# Changing a minibinder against a DUF302 domain-containing protein

The target is the DUF302 domain-containing protein from Thiomicrorhabdus indica.

Target sequence: MNRSSSHFINHVTNLPVTEAIDRVEQAVQNMGMHVFARINHSAGAESVDMPLRPTQLILFGHPLGGTPLMQAQQTIGLELPLKILAWQDESGQSWLSYPNISQLAKLHNVEVDESVTRLQDVLSKVISVVNEASH

Starting binder sequence: NSSSLSTAETREQLRVFKDFFLEFFDPAIKYLKRKLRKAREAGEGNEELSEGDLEVAEDIIERLKENPDETLDSLSDEQFQILMRLWNAP

Backbone model:
Amino acid sequence: MNRSSSHFINHVTNLPVTEAIDRVEQAVQNMGMHVFARINHSAGAESVDMPLRPTQLILFGHPLGGTPLMQAQQTIGLELPLKILAWQDESGQSWLSYPNISQLAKLHNVEVDESVTRLQDVLSKVISVVNEASH
Amino acid sequence: NSSSLSTAETREQLRVFKDFFLEFFDPAIKYLKRKLRKAREAGEGNEELSEGDLEVAEDIIERLKENPDETLDSLSDEQFQILMRLWNAP
């Protein structure tokens, strides 16, 4: 079940947040992409004694994907590399979320074309691989 | 260590890599050709790819240009690992 908006794409996952992020990392590496960072926001919140349900971010990409967008408009580099947030909502349901690349392209006056569609396909494929968790 | 991915793990990696490669086909081919050129320029300093590995990689790249889908499906585990080492080379 998706909880979509014009700016974000949300997918349900049955995996706990850490396992989902681990599966995202494995999938993107298997695709031949690079993981630039993992950020554990809930660990950060814990370090300052503030509550935050499990929330982890992963940043990843490959220059083949991002470079054409930045060639069209360098400022879209503010929105790159690709990223996925794994988070647990108030009911205990885990989600995988990422920015709507088409909306980010429009924000930077980049035409939504094959370069944008390729990145959307990458994100969709990562979600698909992660949610194929057949145990 | 000489430990490698199992056959099942290698086939899964190939399946997901294939989707990425086909999505970016033209630039991915150019990328591989650049990596091959750079690896050859490094000469004996290339610890991960022997001259034999580079010859295998070149053959794979030429086959990919003609028929990427069939070529990727036909690679042995060893051939695919050579391709991935080239893909991931600095």

All structures and shifts in binding described here are computed predictions, not laboratory measurements.

Round 1. E12S, in the binder's first helix, lowers predicted affinity. The binder's Glu12 sits near the target's Glu132, a pairing of like charges, while serine makes no lasting contact. Another such pairing, between binder Arg15 and target Lys125, also disappears. Less repulsion would normally help, so the contacts do not explain the loss. The starting design remains the parent, the best design so far, on which the next change is made.

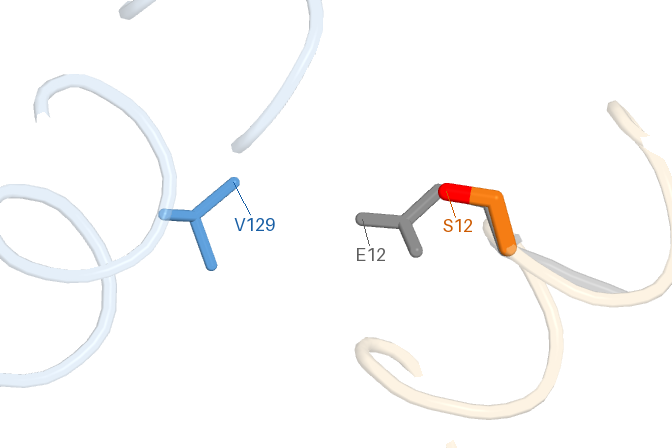
E12S near the target's Val129, with the old side chain in gray, the new one in orange and target residues in blue. These views use one predicted model apiece and draw its polar contacts as dashes; a bond that most other predictions lack is treated as absent in the text.

Round 2. F17L, also in the first helix, brings a large predicted loss. Phe17 only grazes the target's Asn30, Met31 and Gly32, yet with leucine the binder can no longer be placed reliably on the target. The ring may support the binder's own shape in a way that its light contacts do not reveal. Phe17 stays.

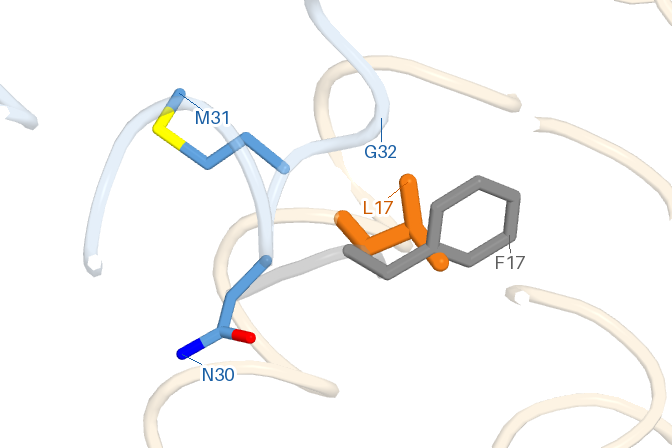
F17L with the target's Asn30, Met31 and Gly32.

Round 3. With F24W, further along the first helix, predicted affinity decreases sharply. Phe24 nestles against the target's Leu64, Gly65, Arg118 and Val122, whereas the tryptophan variant yields no trustworthy complex. Both residues are aromatic, so the larger double ring is probably a poor fit for the space. The change is dropped.

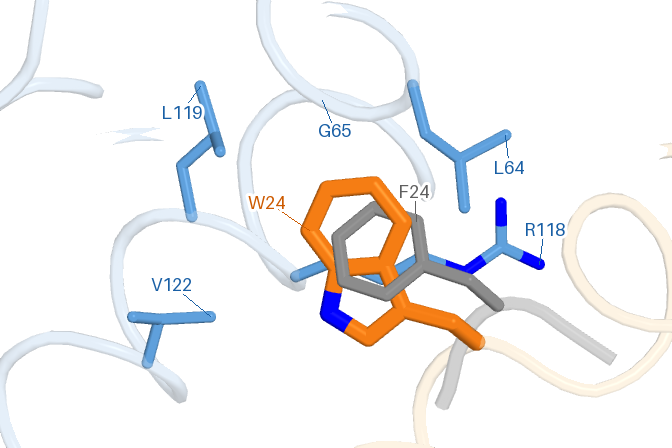
F24W among the target's Leu64, Gly65, Arg118, Leu119 and Val122.

Round 4. V16L, in the first helix, gives a predicted gain. Valine and leucine rest against the same target residues, Asn30, Met31 and Val129. Leucine is just as nonpolar but reaches further, so it plausibly fills this largely hydrophobic patch more snugly without needing new partners. The Leu16 design becomes the parent.

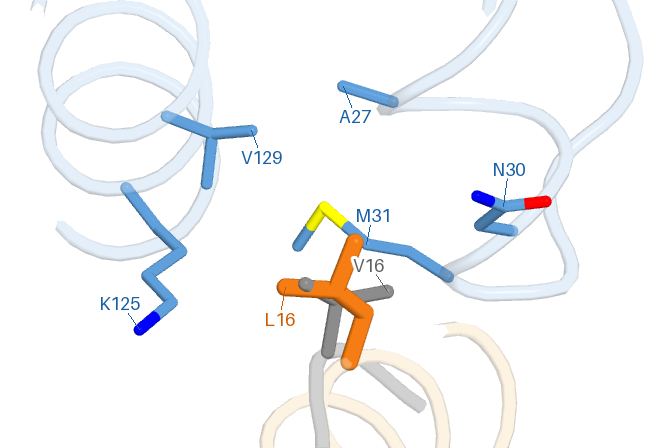
V16L with the target's Ala27, Asn30, Met31, Lys125 and Val129.

Round 5. E23I, in the same helix, increases predicted affinity. Glu23 lies against the target's Arg118 and Asp121, which puts its negative charge beside that of the aspartate. Isoleucine keeps those contacts, along with a hydrogen bond from its backbone to Arg118, and also reaches the target's Val122. Elsewhere, binder Pro27 settles against Arg118, the like-charge pairing of binder Arg15 with target Lys125 goes, and binder Tyr31 loses a hydrogen bond to target His62. Trading repulsion for nonpolar contact is the likely benefit. Ile23 joins Leu16 in the parent.

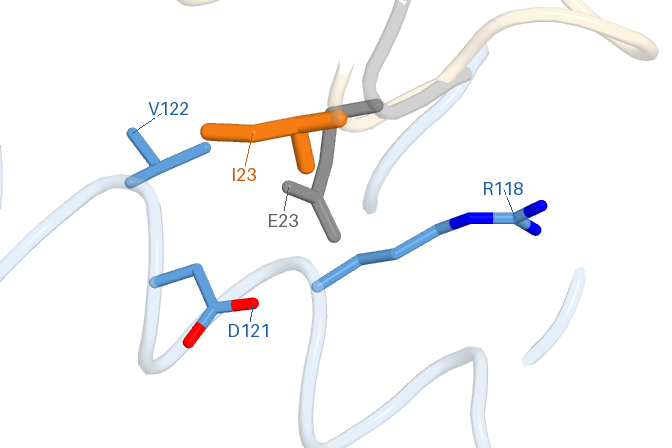
E23I beside the target's Arg118, Asp121 and Val122.

Round 6. F24E produces a large predicted loss. Glutamate still touches the target's Arg118 and forms a salt bridge with it, but gives up the ring's contacts with Leu64, Gly65 and Val122. The salt bridge from binder Arg15 to target Glu132 is lost too, as is the backbone hydrogen bond from binder Ile23 to Arg118. A favorable charge pair apparently cannot make up for leaving a hydrophobic site unfilled. The parent keeps Phe24.

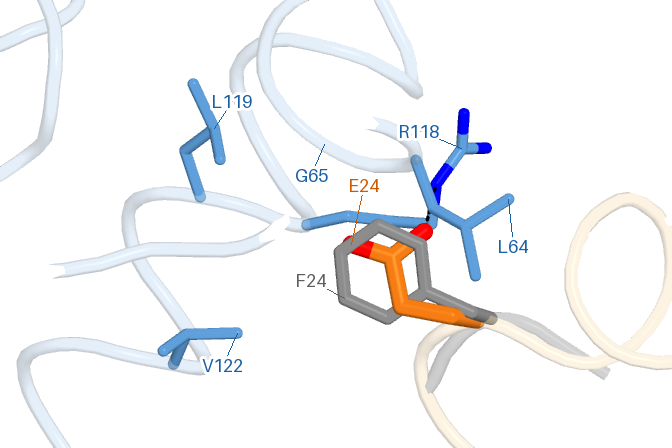
F24E among the target's Leu64, Gly65, Arg118, Leu119 and Val122.

Round 7. F17L, now made in the parent carrying Leu16 and Ile23, decreases predicted affinity steeply. In this parent, the backbone of Phe17 forms a hydrogen bond with the backbone of the target's Asn30. With leucine, the binding arrangement is again too uncertain to interpret. The improvements elsewhere have not made the phenylalanine dispensable, and it stays.

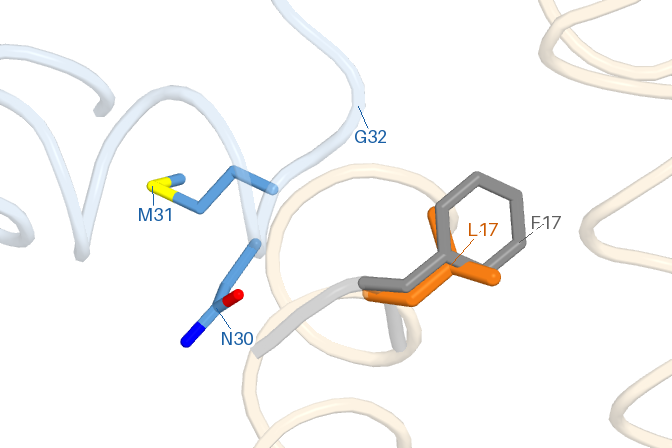
F17L in the updated parent, with the target's Asn30, Met31 and Gly32.

Round 8. F17W leaves predicted affinity about the same. Tryptophan preserves the backbone-to-backbone hydrogen bond with the target's Asn30. Set beside the leucine results, this suggests that position 17 needs a broad aromatic side chain and, unlike position 24, has room for a larger one. With no clear advantage, the change is not carried forward.

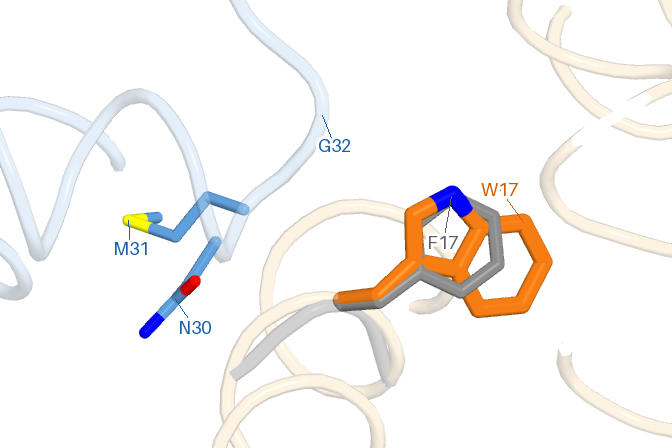
F17W next to the target's Asn30, Met31 and Gly32.

Round 9. Y31F, in the first helix, brings neither a predicted gain nor a loss. Either ring leans on the target's His62 and Leu64. The two residues differ only by tyrosine's hydroxyl group, which therefore seems to add little in this parent. Tyr31 is retained.

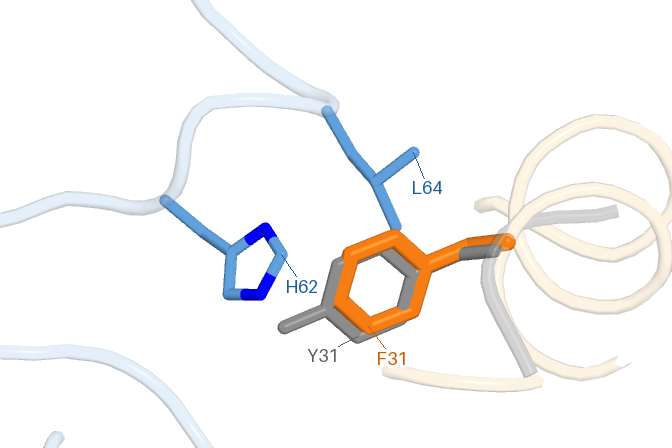
Y31F with the target's His62 and Leu64.

Round 10. F17V leads to a large predicted loss. Where the parent holds the backbone of Phe17 against that of the target's Asn30, the valine variant has no dependable placement. Valine is small and branches close to the backbone, which suits a helix poorly. Helix-friendly leucine also fares badly, however, so the missing ring is the more consistent explanation. The parent is unchanged.

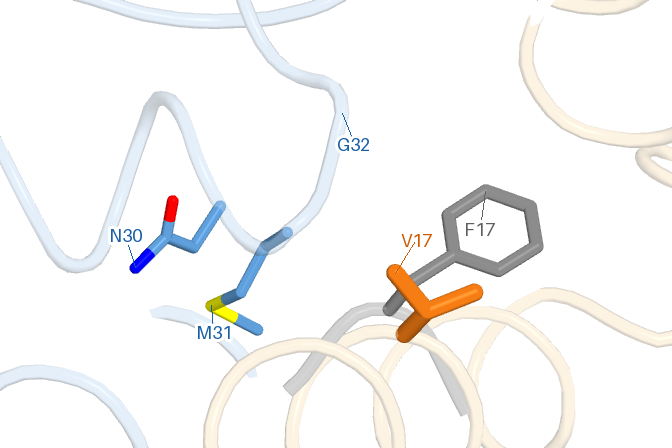
F17V beside the target's Asn30, Met31 and Gly32.

Round 11. After F20K, in the first helix, predicted affinity falls sharply. Phe20 sits among the target's Met31, Met33, His62 and Val122, a mostly nonpolar setting well suited to an aromatic ring. The lysine variant gives no reliable complex to inspect. Presumably it both removes a broad packing surface and brings a charge into a place that cannot easily accommodate one. Phe20 stays.

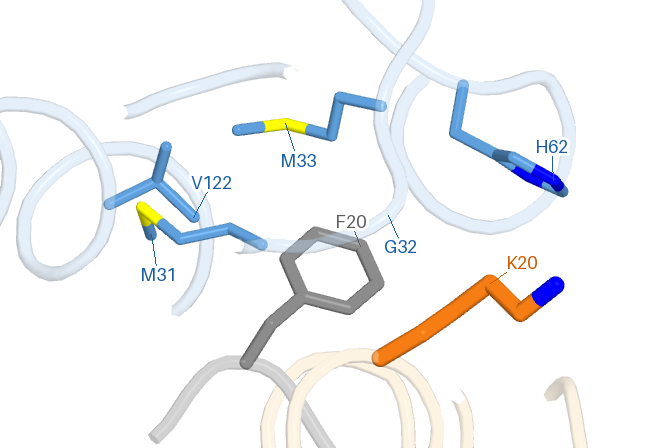
F20K among the target's Met31, Gly32, Met33, His62 and Val122.

Round 12. R15P, in the first helix, makes little difference to predicted affinity. Arg15 forms a salt bridge with the target's Glu132, while proline has no consistent partner on the target, so that bridge appears to contribute little. Proline usually strains a helix, and a neutral prediction is weak evidence that it would be harmless to folding. The parent keeps Arg15.

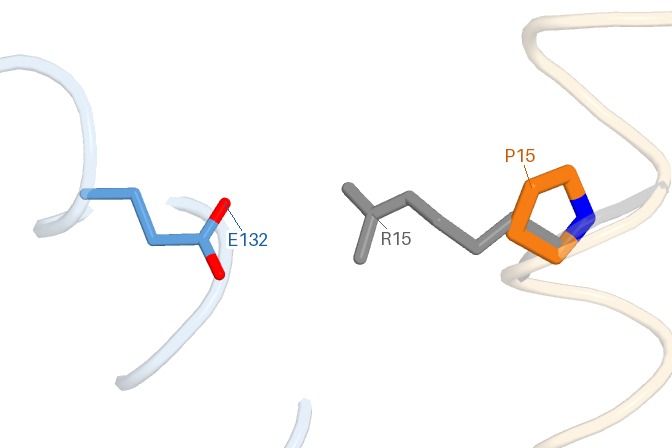
R15P near the target's Glu132.

Round 13. I23V results in a predicted loss. Valine keeps the backbone hydrogen bond to the target's Arg118 and still lies against that residue, but it no longer reaches Asp121 or Val122. As both side chains are uncharged and differ by a single carbon, the result suggests that reach matters here, beyond any benefit from removing the original negative charge. Ile23 remains.

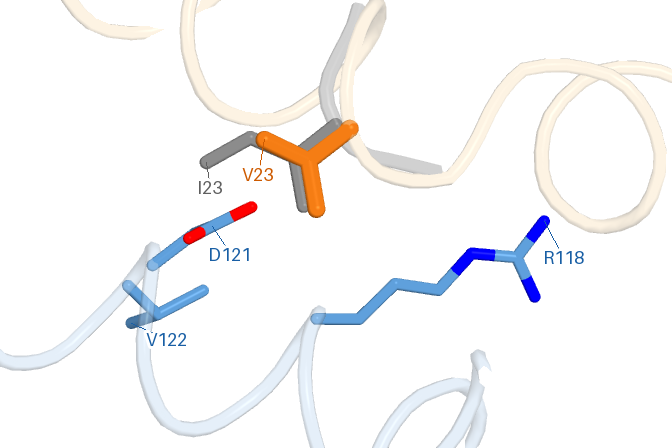
I23V beside the target's Arg118, Asp121 and Val122.

Round 14. M84F, in the binder's fourth helix, yields a predicted gain. Met84 merely brushes the target's Gly32, whereas phenylalanine lies against both Asn30 and Gly32. Glycine has no side chain, so it may leave an open stretch of backbone that a flat ring covers well. The binder's first helix gains contacts too: Gln13 hydrogen-bonds to target Asn30, Leu16 reaches target Ala27, and Tyr31 regains its hydrogen bond to target His62. The benefit may thus include better seating of the whole binder. Phe84 enters the parent alongside Leu16 and Ile23.

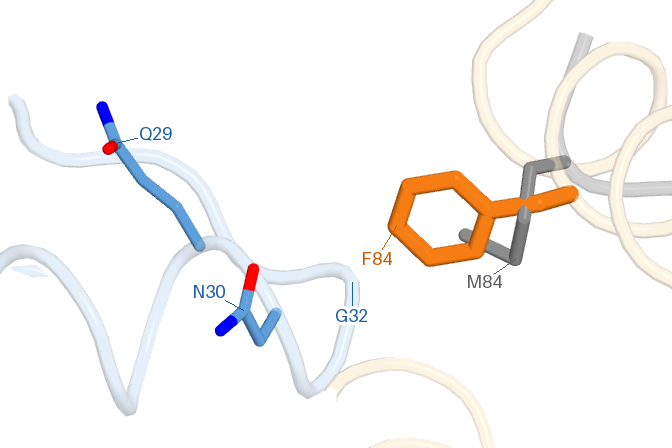
M84F with the target's Gln29, Asn30 and Gly32.

Round 15. F17M greatly decreases predicted affinity. In this setting both phenylalanine and methionine only skim the target's Asn30 and Met31, so direct contacts do not account for the loss. However, binder Leu16 loses touch with target Ala27, and binder Tyr31 loses its hydrogen bond to target His62. An indirect, supporting role for an aromatic ring would fit every variant at position 17, since tryptophan is tolerated and leucine, valine and methionine are not. Phe17 stays.

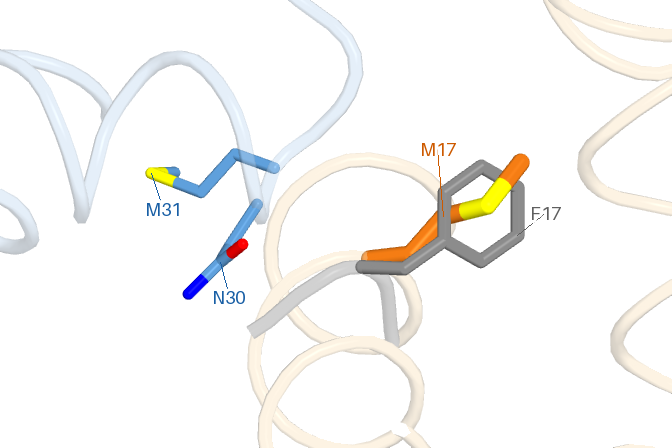
F17M next to the target's Asn30 and Met31.

Round 16. With F84T, predicted affinity decreases. The small, polar threonine makes no sustained contact where the ring covers the target's Asn30 and Gly32. The contacts that binder Gln13, Leu16 and Tyr31 gain in round 14 also vanish. This reversal supports the idea that the ring helps seat the first helix, and the parent keeps Phe84.

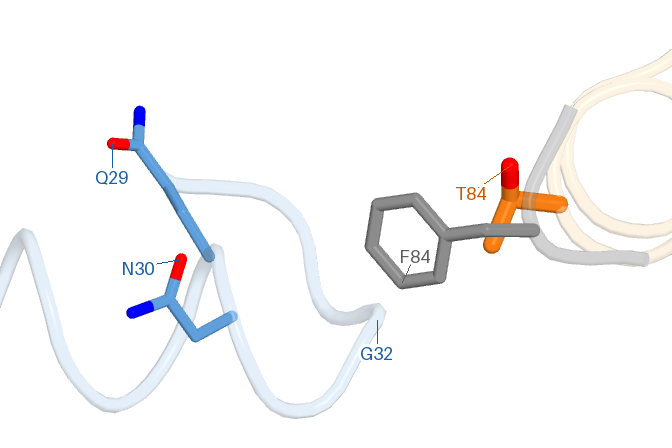
F84T with the target's Gln29, Asn30 and Gly32.

Round 17. Q13R, in the first helix, leaves predicted affinity essentially level. Arginine, like glutamine, rests against the target's Asn30 and hydrogen-bonds to it. Binder Arg15 also comes near the like-charged target Lys125, with no evident net cost. Either long polar side chain seems able to serve here, and Gln13 is retained.

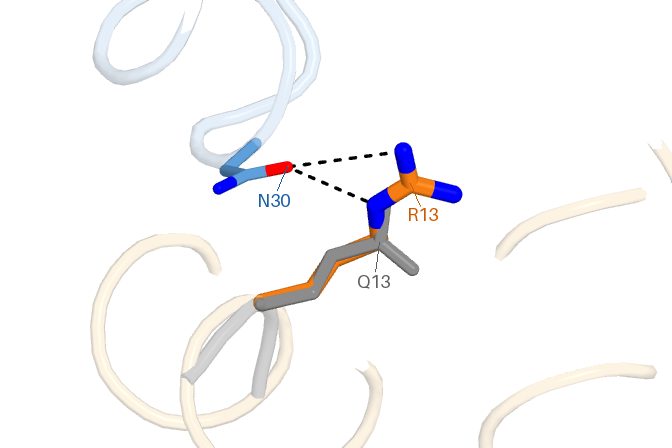
Q13R beside the target's Asn30.

The best design overall is the parent established in round 14, which carries V16L, E23I and M84F. It shows a large predicted gain over the starting design, and its interface is modelled with confidence.

Final binder sequence: NSSSLSTAETREQLRLFKDFFLIFFDPAIKYLKRKLRKAREAGEGNEELSEGDLEVAEDIIERLKENPDETLDSLSDEQFQILFRLWNAP

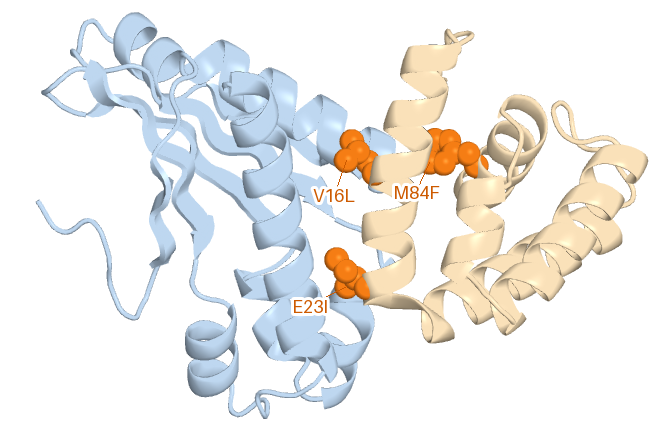
The whole final complex, with the target in pale blue, the binder in pale orange and the side chains that differ from the start as orange spheres.

For this target, the predictions favor a closely fitted nonpolar face along the binder's first helix. At position 16 they prefer leucine to valine, against the target's Ala27, Asn30, Met31 and Val129. At position 23 they prefer isoleucine, which is uncharged beside target Asp121 and long enough to reach Val122. Phenylalanine suits position 20, by the target's Met31, Met33 and His62, and position 24, by its Leu64, Gly65 and Arg118, with both rings touching Val122. Either tyrosine or phenylalanine serves at position 31 in the parent where they are compared, and position 17 appears to need an aromatic ring despite its limited contact with the target.

On the fourth helix, the predictions favor phenylalanine at position 84, over the target's Asn30 and Gly32. Nearby, binder Trp87 hydrogen-bonds to the backbone of Gly32 and lies against target His62 and Leu64, while on the first helix Asp19 forms a salt bridge with target Lys125. Neither binder residue is varied, so their importance is untested. Positions 13 and 15 tolerate the changes tried.

The predictions argue against charged residues at positions 20 and 24, tryptophan at 24, non-aromatic residues at 17, smaller side chains at 23 and 84, and, for unclear reasons, serine at 12. Overall, predicted affinity here depends more on nonpolar side chains of suitable size and shape than on the salt bridges added or removed.